# Tuning a nanobody against a TlpA family protein

The target is a TlpA disulfide reductase family protein from Xanthocytophaga flavus, possibly a single domain of it.

Target sequence: MAPDFVQSDTAGRQVHLSDFKGKYVLVDFWASWCSPCRQESPYLVKAYQQFKNKNFTILSISLDKNATNWQKAITADKLTWTHVSDLNFWKNAVAVQYSVDSIPFNLLLDPAGKIIALNLRTDAIEETLKAVLK

Starting nanobody (VHH): QVQLQESGGGLVQAGGSLRLSCAASGRTYIISLTAWFRQTPGKEREFVAAITESDGAKLYADSVKGRLTISRGNAKNTVSLQMNVLKPDDTAVYYCAASRLAVVTDPDYWGQGTQVTVSS

This is the structural model for those sequences.
């Protein structure tokens, strides 16, 4: 089971992981300053657009320390799902809680919040969602 | 297509350690994730740990967290499970499994299993 957490979205509203119970969730760890993360953005966008209406969403946790850079990257890369951060760089509380020591990193959760896949990259994101979402 | 062979099982006293190894052969380039499961008589197989081929990301069952470590083995196409502070409850047949996707549920390939017995 994935541990629950809370962080603020770009508007300052608190978002809990448990708010997403009942959906498949790709929990994504990234940052605007992370070049490999930015290279993954098109694959995440493709997967989101293809599967967002099939009981699936993405929850991205940013290891940014600058809110402006964070928000500019979201807009530039067209990351139109829920984004949270505490703007603490590698000391991000969720990244510490989940022992994330490198990014990009992700976990796929089922509707009960159980981890069913980890660290999907590039085409594997779409391929895995096709297999899992039936 | 893919064959998995476990090794390193045996009898050990409680509190002791064992290192299990899983060697993959065949079309090993299709493997995205390697995992360990275990099964005691009369029970369902239970997930123990997994590691991804892409970057070595790891996942552990809560029951083994902090005591068991999955890693790449020293030999090519091997994955190891280091088992420390073993308890009688860890007695089981340990299976290596592999999946073409980085999914921890319903693996595509299974090994034959290796017995681990922890005496009190």
């Amino acid at each position: 089971m994935a541990p629950d957490f809370v962080q603020s979205d770009t508007a300052g509203r608190q978002v809990h992981l448990s708010d997403f119970k009942g959906k498949y969730v790709l929990v994504d760890f990234w940052a605007s300053w992370c070049s490999p993360c930015r290279q993954e953005s098109p694959y995440l966008v493709k997967a989101y657009q293809q599967f967002k209406n099939k009981n699936f969403t993405i929850l991205s946790i940013s290891l940014d320390k600058n809110a402006t850079n964070w928000q500019k990257a979201i807009t530039a890369d067209k990351l139109t799902w829920t984004h949270v951060s505490d703007l603490n760089f590698w000391k991000n509380a969720v990244a510490v809680q989940y022992s994330v020591d490198s990014i990009p990193f992700n976990l796929l959760l089922d509707p009960a919040g159980k981890i069913i896949a980890l660290n999907l990259r590039t085409d594997a994101i779409e391929e895995t969602l096709k297999a899992v979402l039936k | 297509q893919v064959q998995l062979q476990e090794s390193g099982g045996g009898l050990v006293q409680a509190g002791g350690s064992l290192r299990l190894s899983c060697a993959a052969s065949g079309r090993t380039y299709i493997i995205s994730l390697t995992a360990w499961f275990r099964q005691t008589p009369g029970k369902e197989r239970e997930f123990v740990a997994a590691i991804t081929e892409s970057d070595g990301a790891k996942l552990y069952a809560d029951s083994v967290k902090g005591r068991l470590t999955i890693s790449r083995g020293n030999a090519k196409n091997t994955v190891s499970l280091q088992m420390n502070v073993l308890k009688p409850d860890d007695t089981a047949v340990y299976y290596c499994a592999a999946s073409r996707l980085a999914v921890v549920t319903d693996p595509d390939y299974w090994g034959q299993g290796t017995q681990v017995t922890v005496s009190s």

The site lies near the target's C-terminus. It includes a strand running from Ile116 to Leu118, the flanking loop residues Ile115, Asn119, Leu120 and Arg121, and a helix carrying Ala124, Glu127 and Thr128. The binder meets it mainly with CDR2 and CDR3. Residues are numbered sequentially along each chain, without an antibody numbering scheme.

All structures and outcomes here are computed, and none comes from an experiment. Each mutant is built on the running best and compared with it.

## 1. Val103 to Ile

Once Val103 becomes Ile, the predicted interaction with the target is strengthened. In CDR3, the valine only grazes the target's Ile116, Ala117 and Thr128, while isoleucine rests properly against Thr128 on the helix. Its extra carbon probably closes a small gap. Ile103 is carried forward.

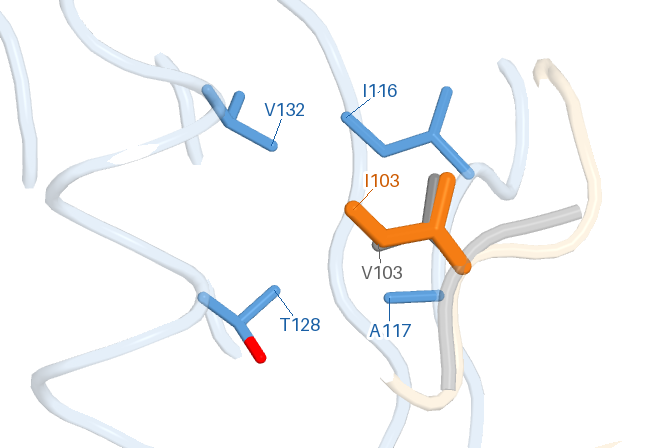
Val103 to Ile, with the old side chain in gray, the new one in orange and the target's Ile116, Ala117, Thr128 and Val132 in blue. Only one of the repeated predictions is pictured each time, with dashes for its possible hydrogen bonds; some don't hold up in repeat predictions, and the text doesn't count them.

## 2. Leu59 to His

Within the binder, the Leu59 to His change sharply decreases its predicted affinity. This CDR2 leucine lies against the target's Ile115 and Leu118, and with histidine the complex cannot be placed reliably. A polar ring is likely a poor partner for those greasy side chains. Leu59 stays.

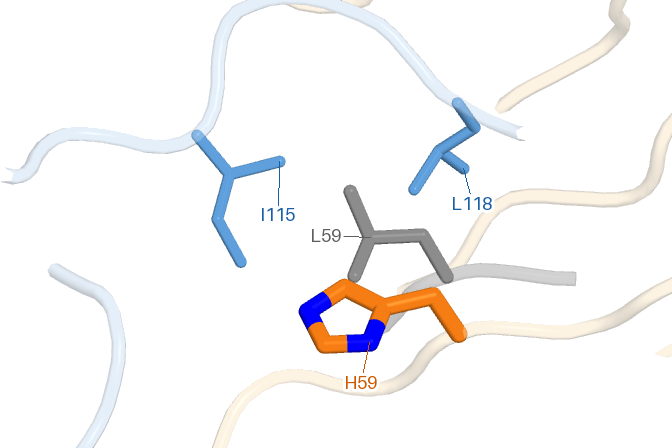
Leu59 to His, beside the target's Ile115 and Leu118.

## 3. Ile103 to Thr

Were the binder to take on Ile103 to Thr, the expected result would be a loss of binding. The packing against the target's Thr128 fades to light touches on Ile116, Ala117 and Thr128, much as with valine. Threonine is valine-sized and more polar, so it presumably reopens the gap.

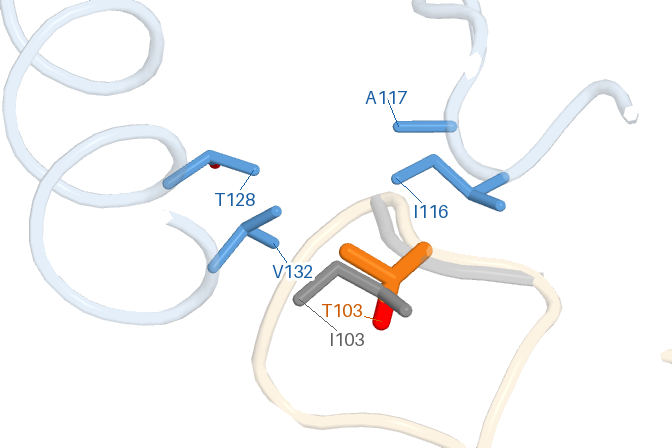
Ile103 to Thr, near the target's Ile116, Ala117, Thr128 and Val132.

## 4. Leu101 to Asn

Once Leu101 becomes Asn, the modelled interaction is severely undermined. The CDR3 leucine leans on the target's Glu127, whereas the mutant has no dependable binding geometry. Glutamate has a nonpolar stem below its charge, which leucine may cover better than a small amide can. Leu101 stays.

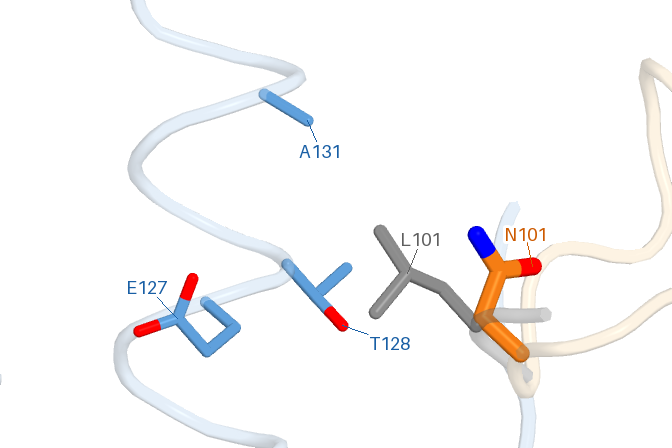
Leu101 to Asn, with the target's Glu127, Thr128 and Ala131.

## 5. Ile103 to Phe

The Ile103 to Phe change decreases the binder's computed affinity. Isoleucine's contact with the target's Thr128 gives way to an uncertain placement of the complex. Alongside valine and threonine, this suggests a space that suits a medium aliphatic group but is too tight for a ring. Ile103 stays.

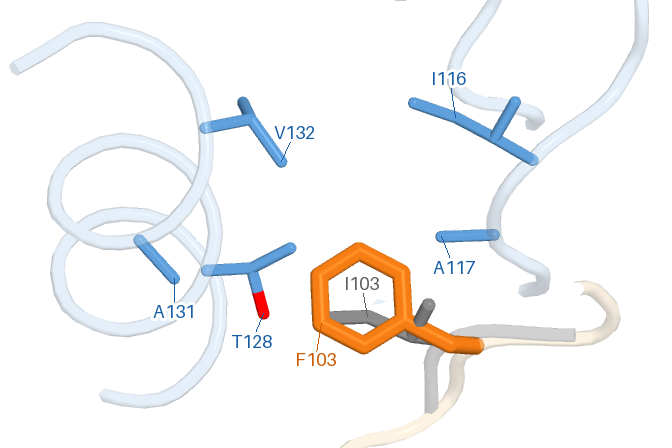
Ile103 to Phe, among the target's Ile116, Ala117, Thr128, Ala131 and Val132.

## 6. Leu59 to Ile

Were the binder to take on Leu59 to Ile, the prediction would be a large loss of binding. No trustworthy arrangement replaces leucine's fit against the target's Ile115 and Leu118. Isoleucine is just as large and hydrophobic but branches closer to the backbone, so shape seems to matter here as well as polarity. Leu59 stays.

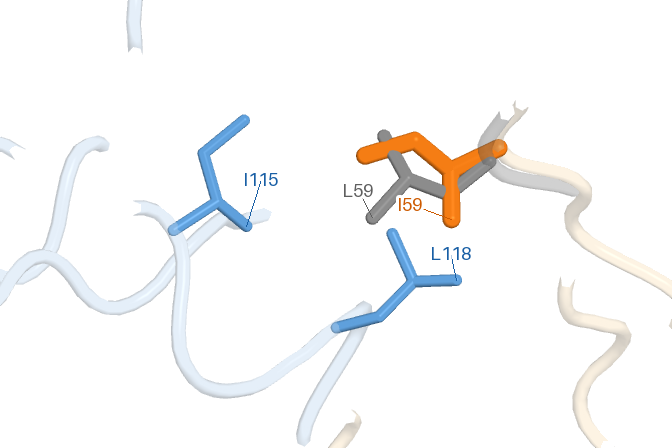
Leu59 to Ile, next to the target's Ile115 and Leu118.

## 7. Ala102 to Pro

With Ala102 changed to Pro, the predicted interaction is strengthened. This CDR3 position keeps its backbone hydrogen bond to the backbone of the target's Leu118, and the ring adds packing against Leu120. Proline has no amide hydrogen, but its carbonyl can still accept a bond, and it may also stiffen the loop. Pro102 is carried forward.

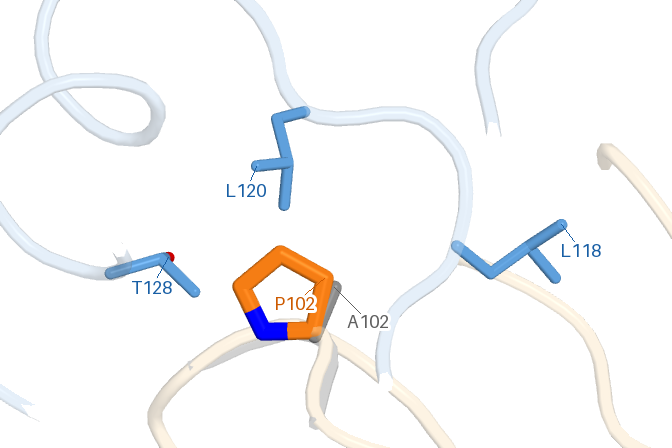
Ala102 to Pro, with the target's Leu118, Leu120 and Thr128.

## 8. Lys58 to Thr

The Lys58 to Thr change leaves the binder's predicted affinity about the same. Both residues at this CDR2 position merely brush the target's Leu118. The binder's Ala57 gains a contact with Leu118 while its Leu33 loses one, perhaps an even trade. The running best keeps Lys58.

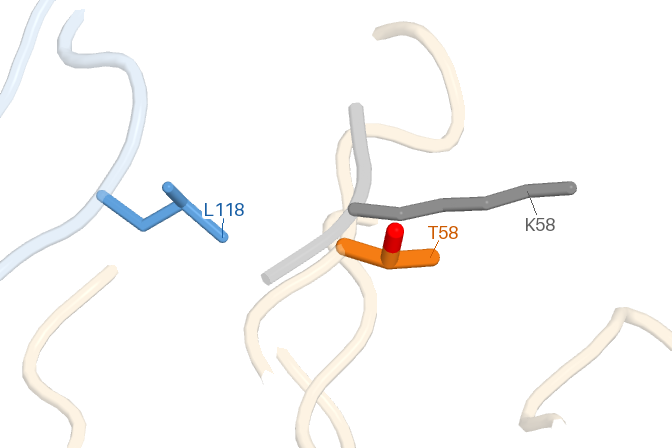
Lys58 to Thr, near the target's Leu118.

## 9. Asp55 to Tyr

Were the binder to take on Asp55 to Tyr, the modelled result would be an improvement in binding. In CDR2, aspartate hydrogen-bonds to the target's Asn119 and forms a salt bridge with Arg121. Tyrosine gives these up and lies against Arg121, while the binder's Ala57 picks up contact with Leu118.

Exposed salt bridges often gain little over contact with water, so an aromatic face against the arginine may be worth more. Tyr55 is carried forward.

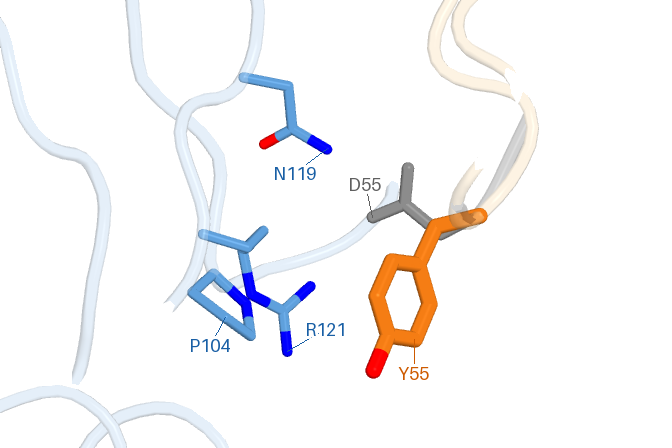
Asp55 to Tyr, with the target's Pro104, Asn119 and Arg121.

## 10. Tyr55 to Leu and Leu59 to Gln

Once Tyr55 becomes Leu and Leu59 becomes Gln, the computed interaction is greatly undermined. Leu55 hardly reaches the target's Arg121, Gln59 keeps Leu118 but loses Ile115, and the binder's Ala57 slips off Leu118. Position 59 is a suspect given its earlier sensitivity, but the two effects cannot be separated. Neither change is kept.

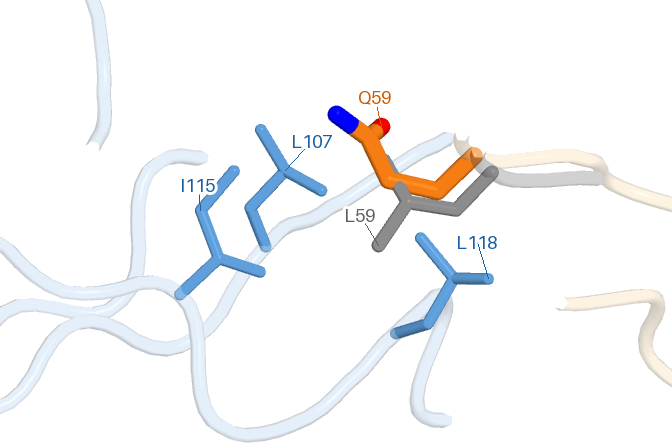
The Leu59 to Gln change of this pair, with the target's Leu107, Ile115 and Leu118.

## 11. Val104 to Tyr

The Val104 to Tyr change greatly decreases the binder's expected affinity. This CDR3 valine sits against the target's Ile116, and their backbones share a hydrogen bond. Tyrosine contacts Ile115 and Ile116 and bonds to the Ile115 backbone, but the original backbone bond is gone. The bulky ring probably pushes the loop out of line with the strand. Val104 stays.

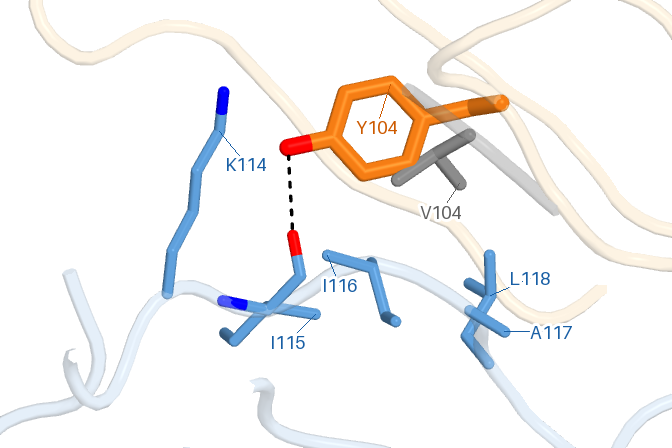
Val104 to Tyr, along the target's Lys114, Ile115, Ile116, Ala117 and Leu118.

## 12. Thr105 to His

Were the binder to take on Thr105 to His, the predicted result would be a loss of binding. The CDR3 threonine nestles against the target's Ile116, which histidine only skims. A compact, branched side chain seems to suit this spot better than a flat ring. Thr105 stays.

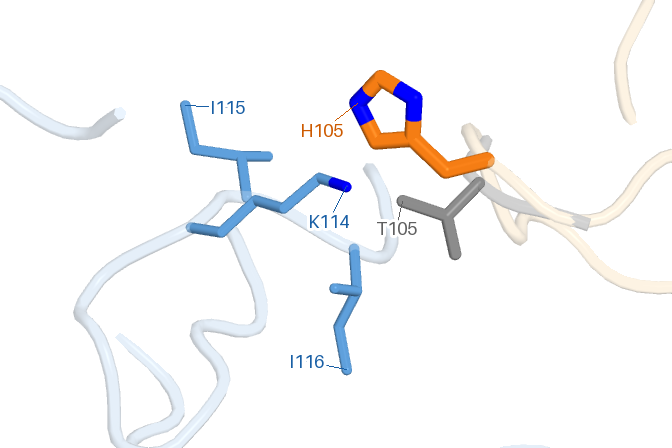
Thr105 to His, near the target's Lys114, Ile115 and Ile116.

## 13. Pro102 to Glu

Once Pro102 becomes Glu, the modelled interaction is undermined. The backbone bond to the target's Leu118 and the packing against Leu120 both survive, so the contacts do not explain the drop. Lost rigidity or a charge beside leucines could be responsible. Pro102 stays.

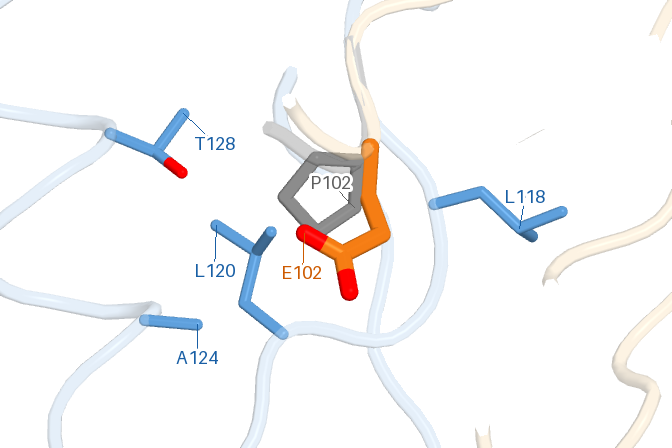
Pro102 to Glu, with the target's Leu118, Leu120, Ala124 and Thr128.

## 14. Pro102 to Trp

The Pro102 to Trp change steeply decreases the binder's predicted affinity. Tryptophan keeps proline's contacts with the target's Leu118 and Leu120 and also reaches Ala124, so contacts alone again give no explanation. It may crowd the space beside the helix, and like alanine and glutamate it lacks proline's backbone restraint. Pro102 stays.

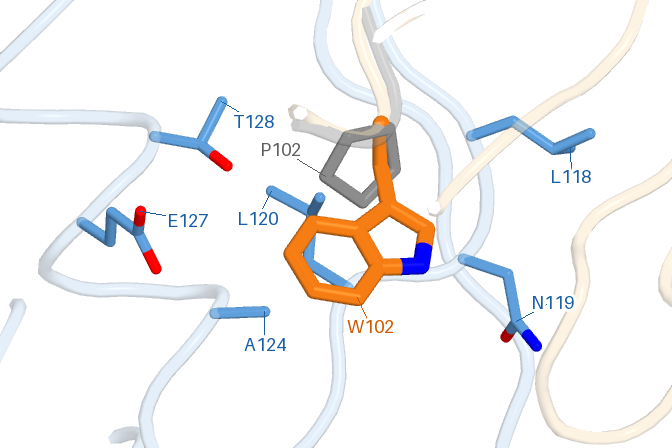
Pro102 to Trp, among the target's Leu118, Asn119, Leu120, Ala124, Glu127 and Thr128.

## 15. Arg100 to Lys and Val104 to Ile

Were the binder to take on both Arg100 to Lys and Val104 to Ile, the expected result would be an improvement in binding. Neither residue at position 100 in CDR3 makes lasting contact with the target. Ile104, like valine, keeps the backbone bond and packing with the target's Ile116. It might fill that space better, but the contacts show no difference and neither change is tested alone. Both are carried forward.

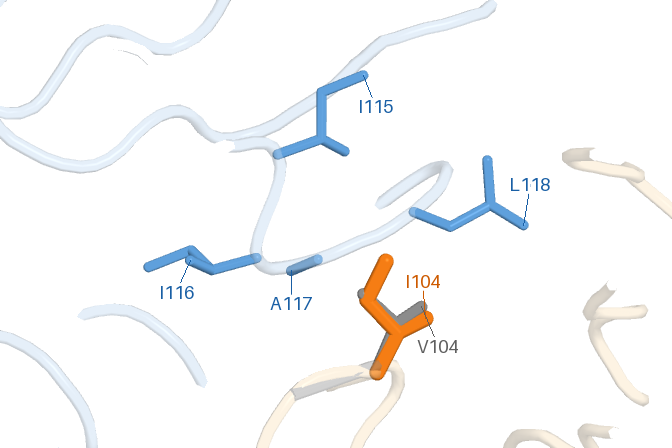
The Val104 to Ile change of this pair, along the target's Ile115, Ile116, Ala117 and Leu118.

## The final design

The best design overall is mutant 15, which differs from the start by Tyr55, Lys100, Pro102, Ile103 and Ile104. It is predicted to bind far better than the start, with a confidently modelled interface.

Final sequence: QVQLQESGGGLVQAGGSLRLSCAASGRTYIISLTAWFRQTPGKEREFVAAITESYGAKLYADSVKGRLTISRGNAKNTVSLQMNVLKPDDTAVYYCAASKLPIITDPDYWGQGTQVTVSS

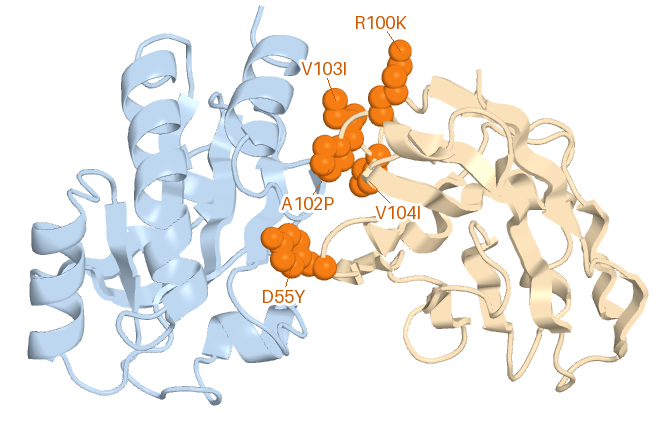
The final complex, with the target in pale blue, the binder in pale orange and the side chains that differ from the start as orange spheres.

## What this target wants from a binder

The predictions favor a CDR3 that makes backbone hydrogen bonds to the target's strand, from position 102 to Leu118 and from 104 to Ile116. Around those bonds they favor compact side chains: proline at 102 against the target's Leu120 and Ala124, isoleucine at 103 against Thr128, and isoleucine or valine at 104 with threonine at 105 against Ile116. Leucine is preferred to asparagine at 101.

In CDR2, they favor leucine at 59 over the target's Ile115 and Leu118, and tyrosine at 55 against Arg121. The binder's Leu33 and Thr52 also cover Leu118, and its Ala57 meets Phe105 and Asn119. Position 58 appears more forgiving.

The changes to avoid, going by these predictions, are aromatic rings at binder positions 102 to 105, polar or charged replacements at 101 to 103, and even a conservative swap of Leu59.